# Editing a minibinder against an actinomycete asparaginase domain-containing protein

The target was an asparaginase domain-containing protein from Actinomycetes.

Target sequence: ELTEALNAVTNDQVLITHGTDTMPDTARYLVEHADLGDKVVVLTGAMQPAVMARSDAGFNLGAAIAALNLLEPGVYISMSGRIFPAESVRKDRSRGIFEG

Starting binder sequence: NNIYWIMQSGFEEEVKRLQGIGEFLAEHKDEVFKKYKKLKTAKERLKFIKKLGKKLAKLFVKKMGSDLYDEEEVAEIKAMFIIALLNTGKIRFN

Modelled complex:
Amino acid sequence: ELTEALNAVTNDQVLITHGTDTMPDTARYLVEHADLGDKVVVLTGAMQPAVMARSDAGFNLGAAIAALNLLEPGVYISMSGRIFPAESVRKDRSRGIFEG
Amino acid sequence: NNIYWIMQSGFEEEVKRLQGIGEFLAEHKDEVFKKYKKLKTAKERLKFIKKLGKKLAKLFVKKMGSDLYDEEEVAEIKAMFIIALLNTGKIRFN
Repeated sequence: ELTEALNAVTNDQVLITHGTDTMPDTARYLVEHADLGDKVVVLTGAMQPAVMARSDAGFNLGAAIAALNLLEPGVYISMSGRIFPAESVRKDRSRGIFEG
Repeated sequence: NNIYWIMQSGFEEEVKRLQGIGEFLAEHKDEVFKKYKKLKTAKERLKFIKKLGKKLAKLFVKKMGSDLYDEEEVAEIKAMFIIALLNTGKIRFN
């Protein structure tokens, strides 16, 4: 289970690649239930990985890696060049974007 | 590098290619924060973030494969890194 894996690691930085529809729910669950300590946890994924010549997966991974090194401890979603604290993020499925 | 990767969705090849970005930042993050904290104005901070974002974008393109992206796509990558860093700065440096 993701919470158990997160609790077990001693790493300060955790990157989670995750499906986008439930990513906000997962991020909030981790805030509420994981024993994070001083970890920076960033979730990211791709909105349209198979459709475009330049997939947003690479962008989102690169931005998430940068964020992991610069953010204070906490859980975040990094998507489309935006970074959202887990506590306030949601996905607007009618527009396919994250808000918070 | 000390990033732990949990793969709930398949990006193994992209993750492998991008490990060097994490290593670069982990190696230099104290210097980055030290320089950023000394800057007094929003203009200076923006200039610093743009410079760092462009460096990260060049490393990203190199790690992913320079032949995958045309000039317009590279410009978009630069903008995306700058925006991501600005958002990080708003959370961490406010």

All structures and binding outcomes here were predicted by computer, and none was measured.

## 1. I77A

Binder I77, in helix 4, had no assignable contacts, because the starting design could not be placed reliably on the target. It was changed to alanine, and the predicted outcome for binding was a decline. The variant's placement was also uncertain, so no contact explained the loss. The start remained the baseline.

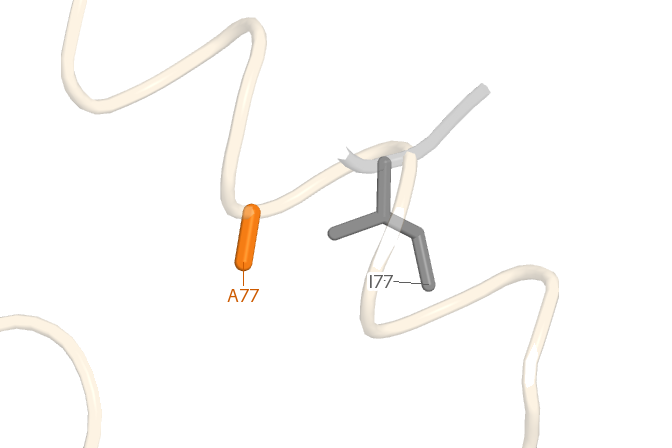
I77A, with the old binder overlaid on the new pose, the old side chain gray and the new one orange; target residues, blue in close-ups, are too distant to appear. Each close-up shows one of several predicted models, with close polar atoms joined by dashes; the discussion ignores those that don't recur across predictions.

## 2. K29I/E73Q

These edits removed charges from binder helices 2 and 4, at residues with no known partners. The variant behaved in the prediction as a compromised binder and was dropped. It found no dependable pose, and the effects of the two edits could not be separated.

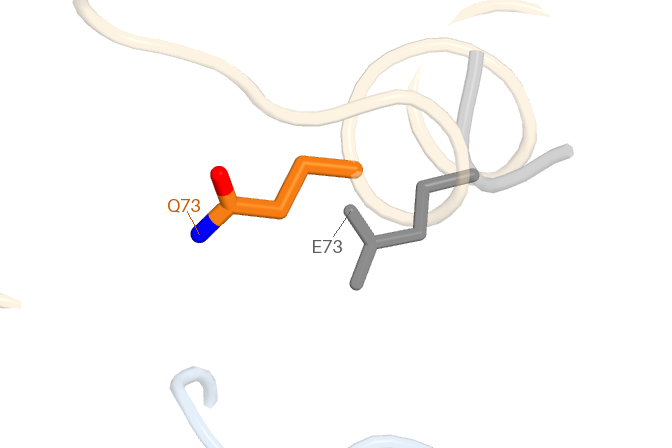
E73Q, with the old binder overlaid on the new pose and no target residue near enough to draw.

## 3. I6E

Binder I6, a hydrophobic residue in strand 1 with no established contacts, became glutamate. The computed result was a regression from the baseline. Docking stayed uncertain, although glutamate's weaker preference for strands may have contributed.

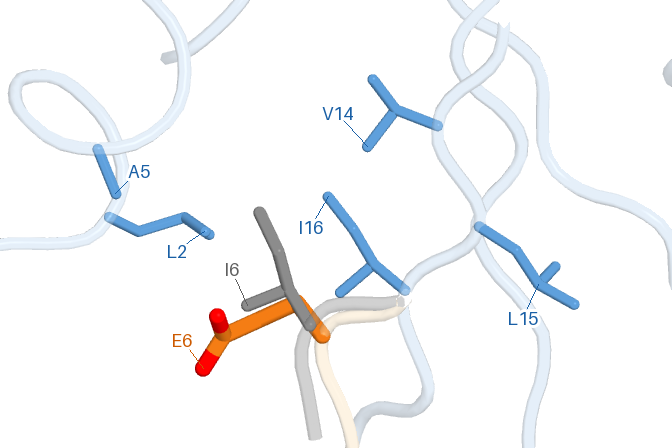
I6E with target L2, A5, V14, L15 and I16.

## 4. Y4F

This edit took the hydroxyl off binder Y4, another strand 1 residue whose partners were unresolved. The variant was predicted to bind about as strongly as the baseline and was not kept. With neither design convincingly docked, this said little about the hydroxyl.

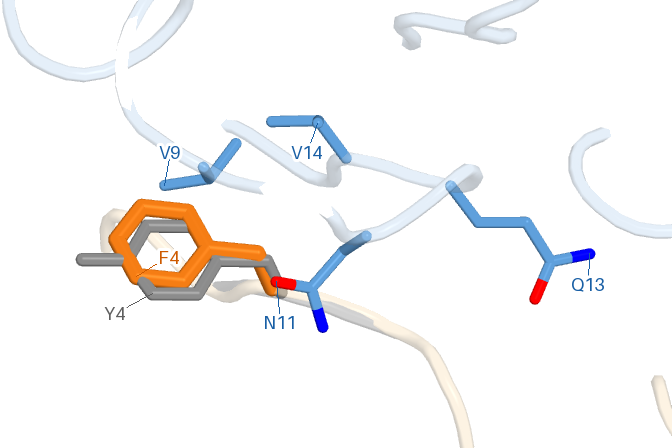
Y4F with target V9, N11, Q13 and V14.

## 5. R92E

The charge was reversed at binder R92, in helix 4, where no contact could be trusted. The modelled outcome was a decline. The positive charge may have been useful, but the variant offered no reliable geometry to support that idea.

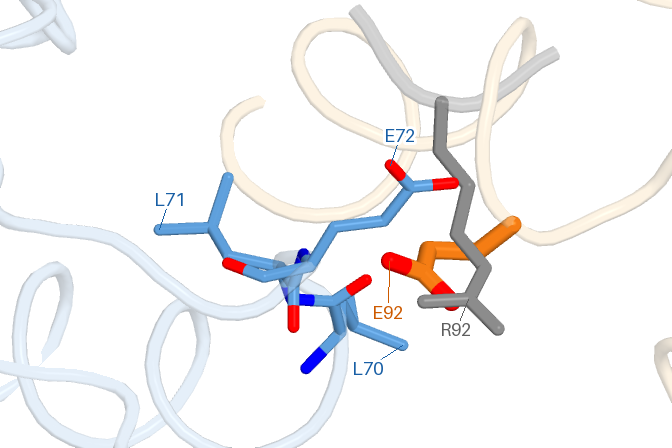
R92E with target L70, L71 and E72, the old binder overlaid on the new pose.

## 6. L18A

Binder L18, in helix 1 and without defined partners, was cut back to alanine. The variant behaved as a poorer binder in the model. Its pose remained unsettled, so lost hydrophobic bulk was only a plausible explanation.

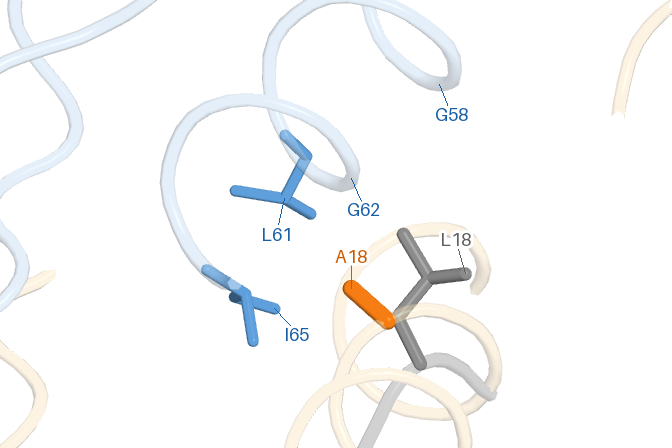
L18A with target G58, L61, G62 and I65.

## 7. F60L

Leucine replaced the aromatic F60 in binder helix 3, which had no assigned target contacts. The prediction showed essentially no change from the baseline. The complex was still poorly defined, and the edit was left behind.

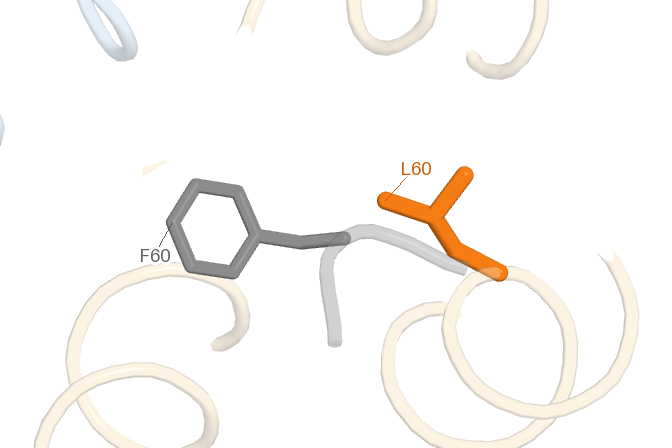
F60L, with the old binder overlaid on the new pose and no target residue within drawing distance.

## 8. F81G/R92Q

These edits removed a ring and a positive charge from binder helix 4, neither with a known partner. The variant was predicted to bind less strongly than the baseline. It gave no trustworthy contacts. Glycine often destabilizes helices, but either edit could have been responsible.

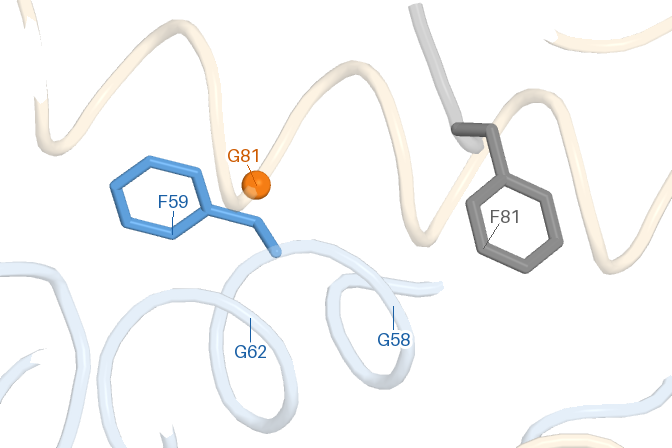
F81G with target G58, F59 and G62, the old binder overlaid on the new pose.

## 9. E73I/R92I

Binder E73 and R92, both in helix 4 with unresolved contacts, became isoleucines. The computed outcome was a decline. The added hydrophobic surface did not settle the docking, and the starting sequence was still the baseline.

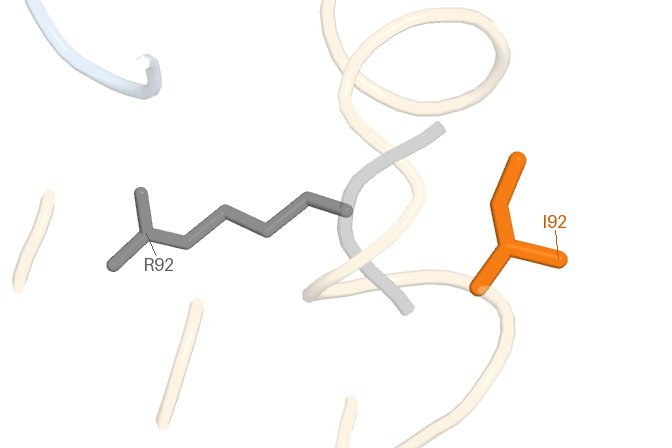
R92I, with the old binder overlaid on the new pose and no target residue close enough to show.

## 10. L18F/M80A

This pair enlarged binder L18 in helix 1 and shortened M80 in helix 4, neither of which had defined contacts. The variant behaved in the prediction as a greatly improved binder and became the baseline.

There was now a pose to interpret. Binder F18 lay against target G58, G62 and I65, while binder A80 also met target G62. Glycines leave a helix face shallow and its backbone exposed, which suits a flat ring and lets a small side chain approach closely. The ring probably covered this surface while alanine allowed helix 4 to settle alongside. Neither edit was tested alone, however, so the credit belonged to the pair.

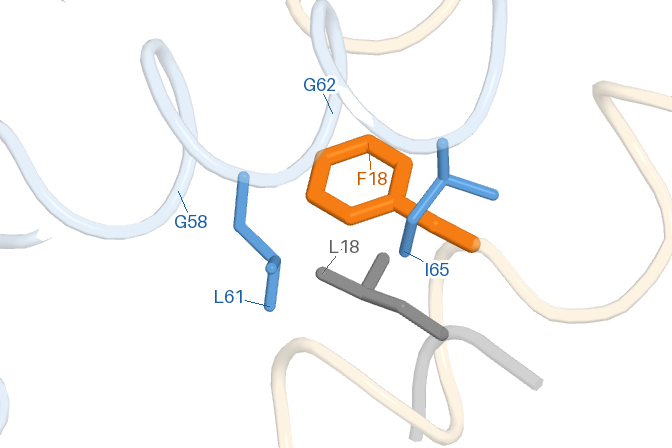
L18F with target G58, L61, G62 and I65.

## 11. R17A

Binder R17, next to F18 in helix 1, only grazed target G58. Replacing it with alanine gave a large predicted regression from the baseline, and the arginine was retained.

The variant could no longer be docked reliably, which the loss of so slight a contact did not explain. Arginine might have supported its own helix, perhaps through the glutamates a turn earlier, or helped the overall charge balance, but both ideas were conjecture.

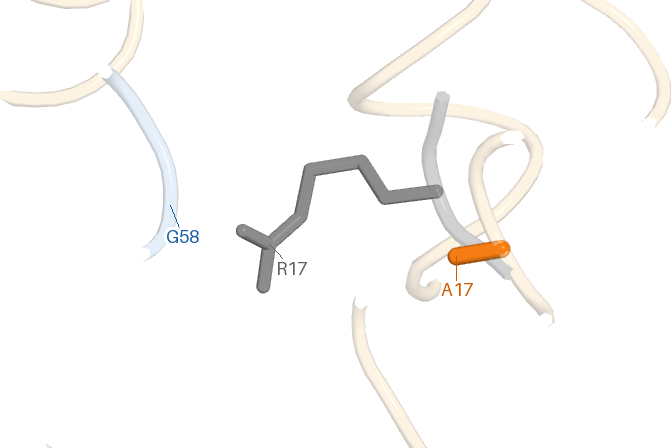
R17A with target G58.

## 12. E14D/E23T

Binder E14, in helix 1, lightly touched target A50, A57, G58 and L61, and binder E23, in helix 2, just reached target N69. With aspartate and threonine in their respective places, the variant was expected to bind less strongly than the baseline and was set aside.

D14 still brushed target A57, G58 and L61 but no longer reached A50. T23 stayed marginally in touch with N69, and binder V15 gained packing against target L61. Shortening residue 14 left a charge beside a nonpolar patch while covering less of it, and both new residues favor helices less than glutamate does. Either effect could have mattered.

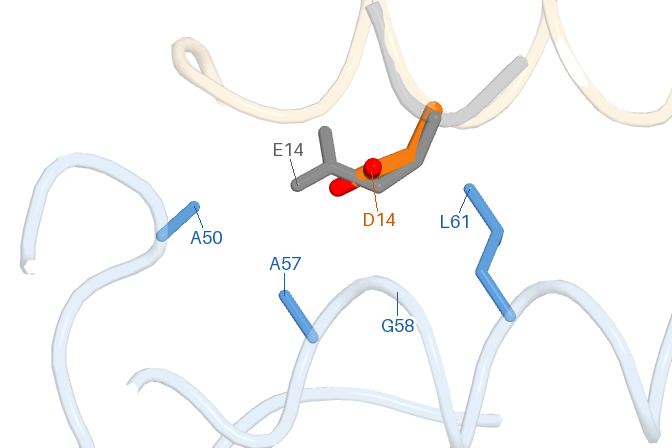
E14D with target A50, A57, G58 and L61.

## 13. E14Y

Binder E14, with its glancing contacts to target A50, A57, G58 and L61, was changed to tyrosine. The predicted outcome was an improvement, and E14Y joined L18F/M80A in the baseline.

Y14 packed against those same residues and formed a hydrogen bond to the backbone of target A50. Elsewhere, binder Q8 gained a hydrogen bond to the backbone of target H18, and binder I83 came against target R82. Tyrosine probably suited this patch better than either acid because it offered a broad ring to the nonpolar surface and a hydroxyl to the exposed backbone.

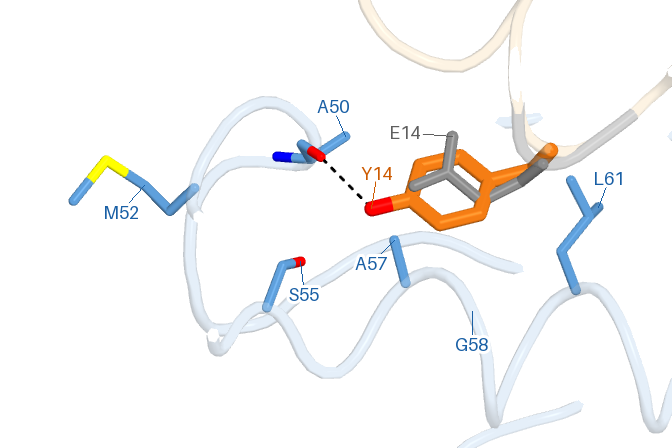
E14Y with target A50, M52, S55, A57, G58 and L61.

## 14. N2F

Binder N2, in the loop before strand 1, made a hydrogen bond through its backbone to target N11. The phenylalanine variant behaved in the model as a binder roughly equivalent to the baseline and was not adopted.

F2 rested against target Q13, L15, I65 and L68, and its neighbors rearranged. Binder I3 gained packing on target N11 and backbone hydrogen bonds with Q13 and L15, but gave up its packing against L15 and L68. Binder Y4 also lost target V9. The ring seemed largely to take over surface that I3 had covered, trading contacts with little net benefit.

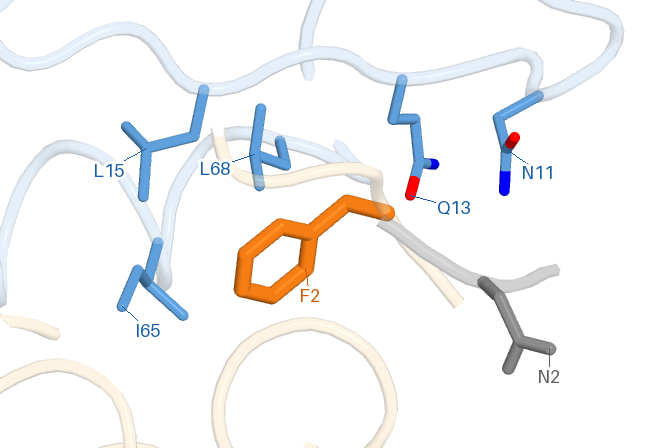
N2F with target N11, Q13, L15, I65 and L68.

## 15. I6V

In the baseline, binder I6 packed against target L2 and I16, and its backbone paired with those of target L15 and T17. Shortening it to valine produced no appreciable change in computed binding, so isoleucine stayed.

V6 preserved both the packing and the strand pairing, and binder Y4 picked up target L6. Valine and isoleucine are both hydrophobic, beta-branched and comfortable in strands, which probably explained the tolerance. The earlier decline with glutamate fitted this reading, though it came from a design without a settled pose.

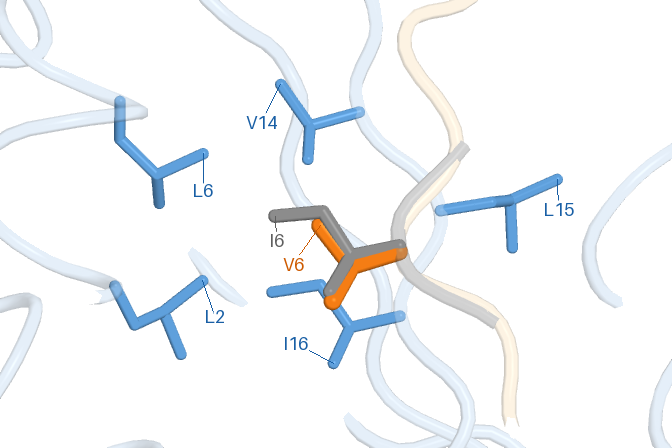
I6V with target L2, L6, V14, L15 and I16.

## 16. F11H

Binder F11, in helix 1, nestled among target T17, G45, A50 and A57. The histidine variant was predicted to bind far less strongly than the baseline and was discarded.

H11 kept only the packing against T17. Binder Y14 also lost its packing on target A50, and binder Q8 lost its hydrogen bond to the backbone of target H18. A new contact between binder F81 and target A66 did not compensate. The smaller, more polar ring probably fitted this largely nonpolar site poorly, and the wider losses suggested that F11 helped position its neighbors.

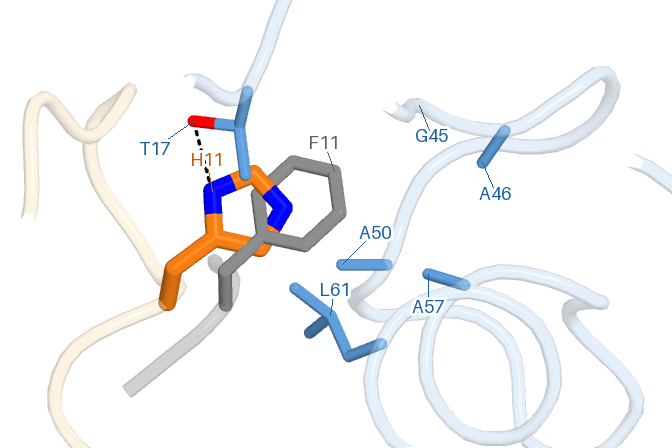
F11H with target T17, G45, A46, A50, A57 and L61.

## 17. T88V

Binder T88, in helix 4, sat against target A67, L70 and L71. It was changed to valine, exchanging a hydroxyl for a methyl group, and the predicted outcome was an improvement. The edit was kept.

V88 packed against target L70 and L71 but no longer A67. Binder K29 gained a hydrogen bond to the backbone of target N69, and binder I91 gained packing on target Y76 and P85. Meanwhile, binder I6 lost target L2, and binder I83 lost target R82 and I83. The likely benefit was a fully nonpolar side chain beside the leucines, although the surrounding shifts could also have contributed.

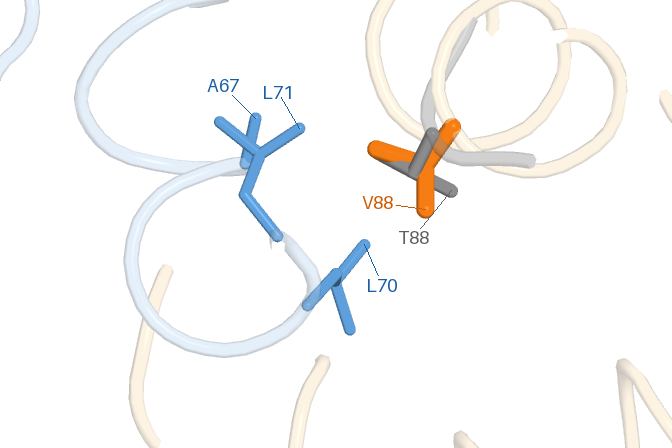
T88V with target A67, L70 and L71.

## The final design and what the predictions favored

The best design was L18F/M80A/E14Y/T88V. Its predicted binding was far better than that of the start, and its interface was modelled with confidence.

Final binder sequence: NNIYWIMQSGFEEYVKRFQGIGEFLAEHKDEVFKKYKKLKTAKERLKFIKKLGKKLAKLFVKKMGSDLYDEEEVAEIKAAFIIALLNVGKIRFN

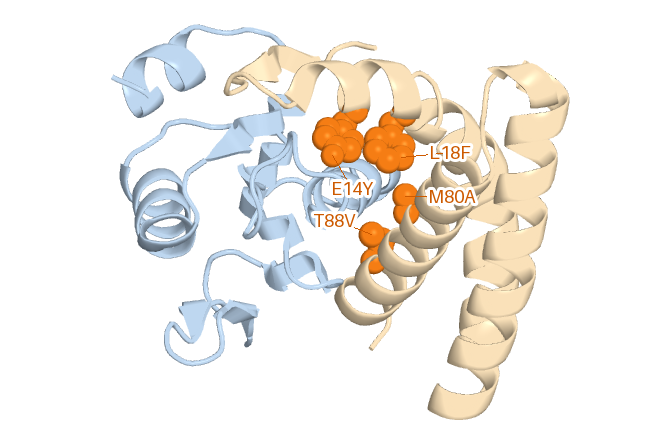
The final complex, with the target pale blue, the binder pale orange and the side chains that differ from the start shown as orange spheres.

The predictions favored an aromatic face on binder helix 1. F11 covered target T17, G45, A46, A50 and A57. Y14 combined nonpolar packing with a hydrogen bond to the backbone of target A50, and F18 lay across target G58, L61, G62 and I65. The evidence for F18 came jointly with a small residue, alanine, at binder position 80.

Beside this face, binder Y4 and I6 paired through their backbones with the target strand from Q13 to T17, and either isoleucine or valine served at position 6. Binder I21, L25 and A84 extended the nonpolar cover along the target helix, with valine preferred to threonine at position 88 against target L70 and L71. Polar contacts finished that edge: binder K29 reached the backbone of target N69, and binder R92 formed a salt bridge with target E72. Every variant that replaced K29 or R92 was predicted to be worse, though all lacked a reliable pose and only R92E was a single edit.

The predictions argued against an acid at binder position 6 or 14, histidine at 11, and alanine at 17 or 18, even though R17 scarcely met the target. Extra bulk at position 2 brought no net gain. Overall, they favored broad rings over the target's glycine- and alanine-rich surface, nonpolar side chains against its leucines, and polar groups where a partner lay within reach.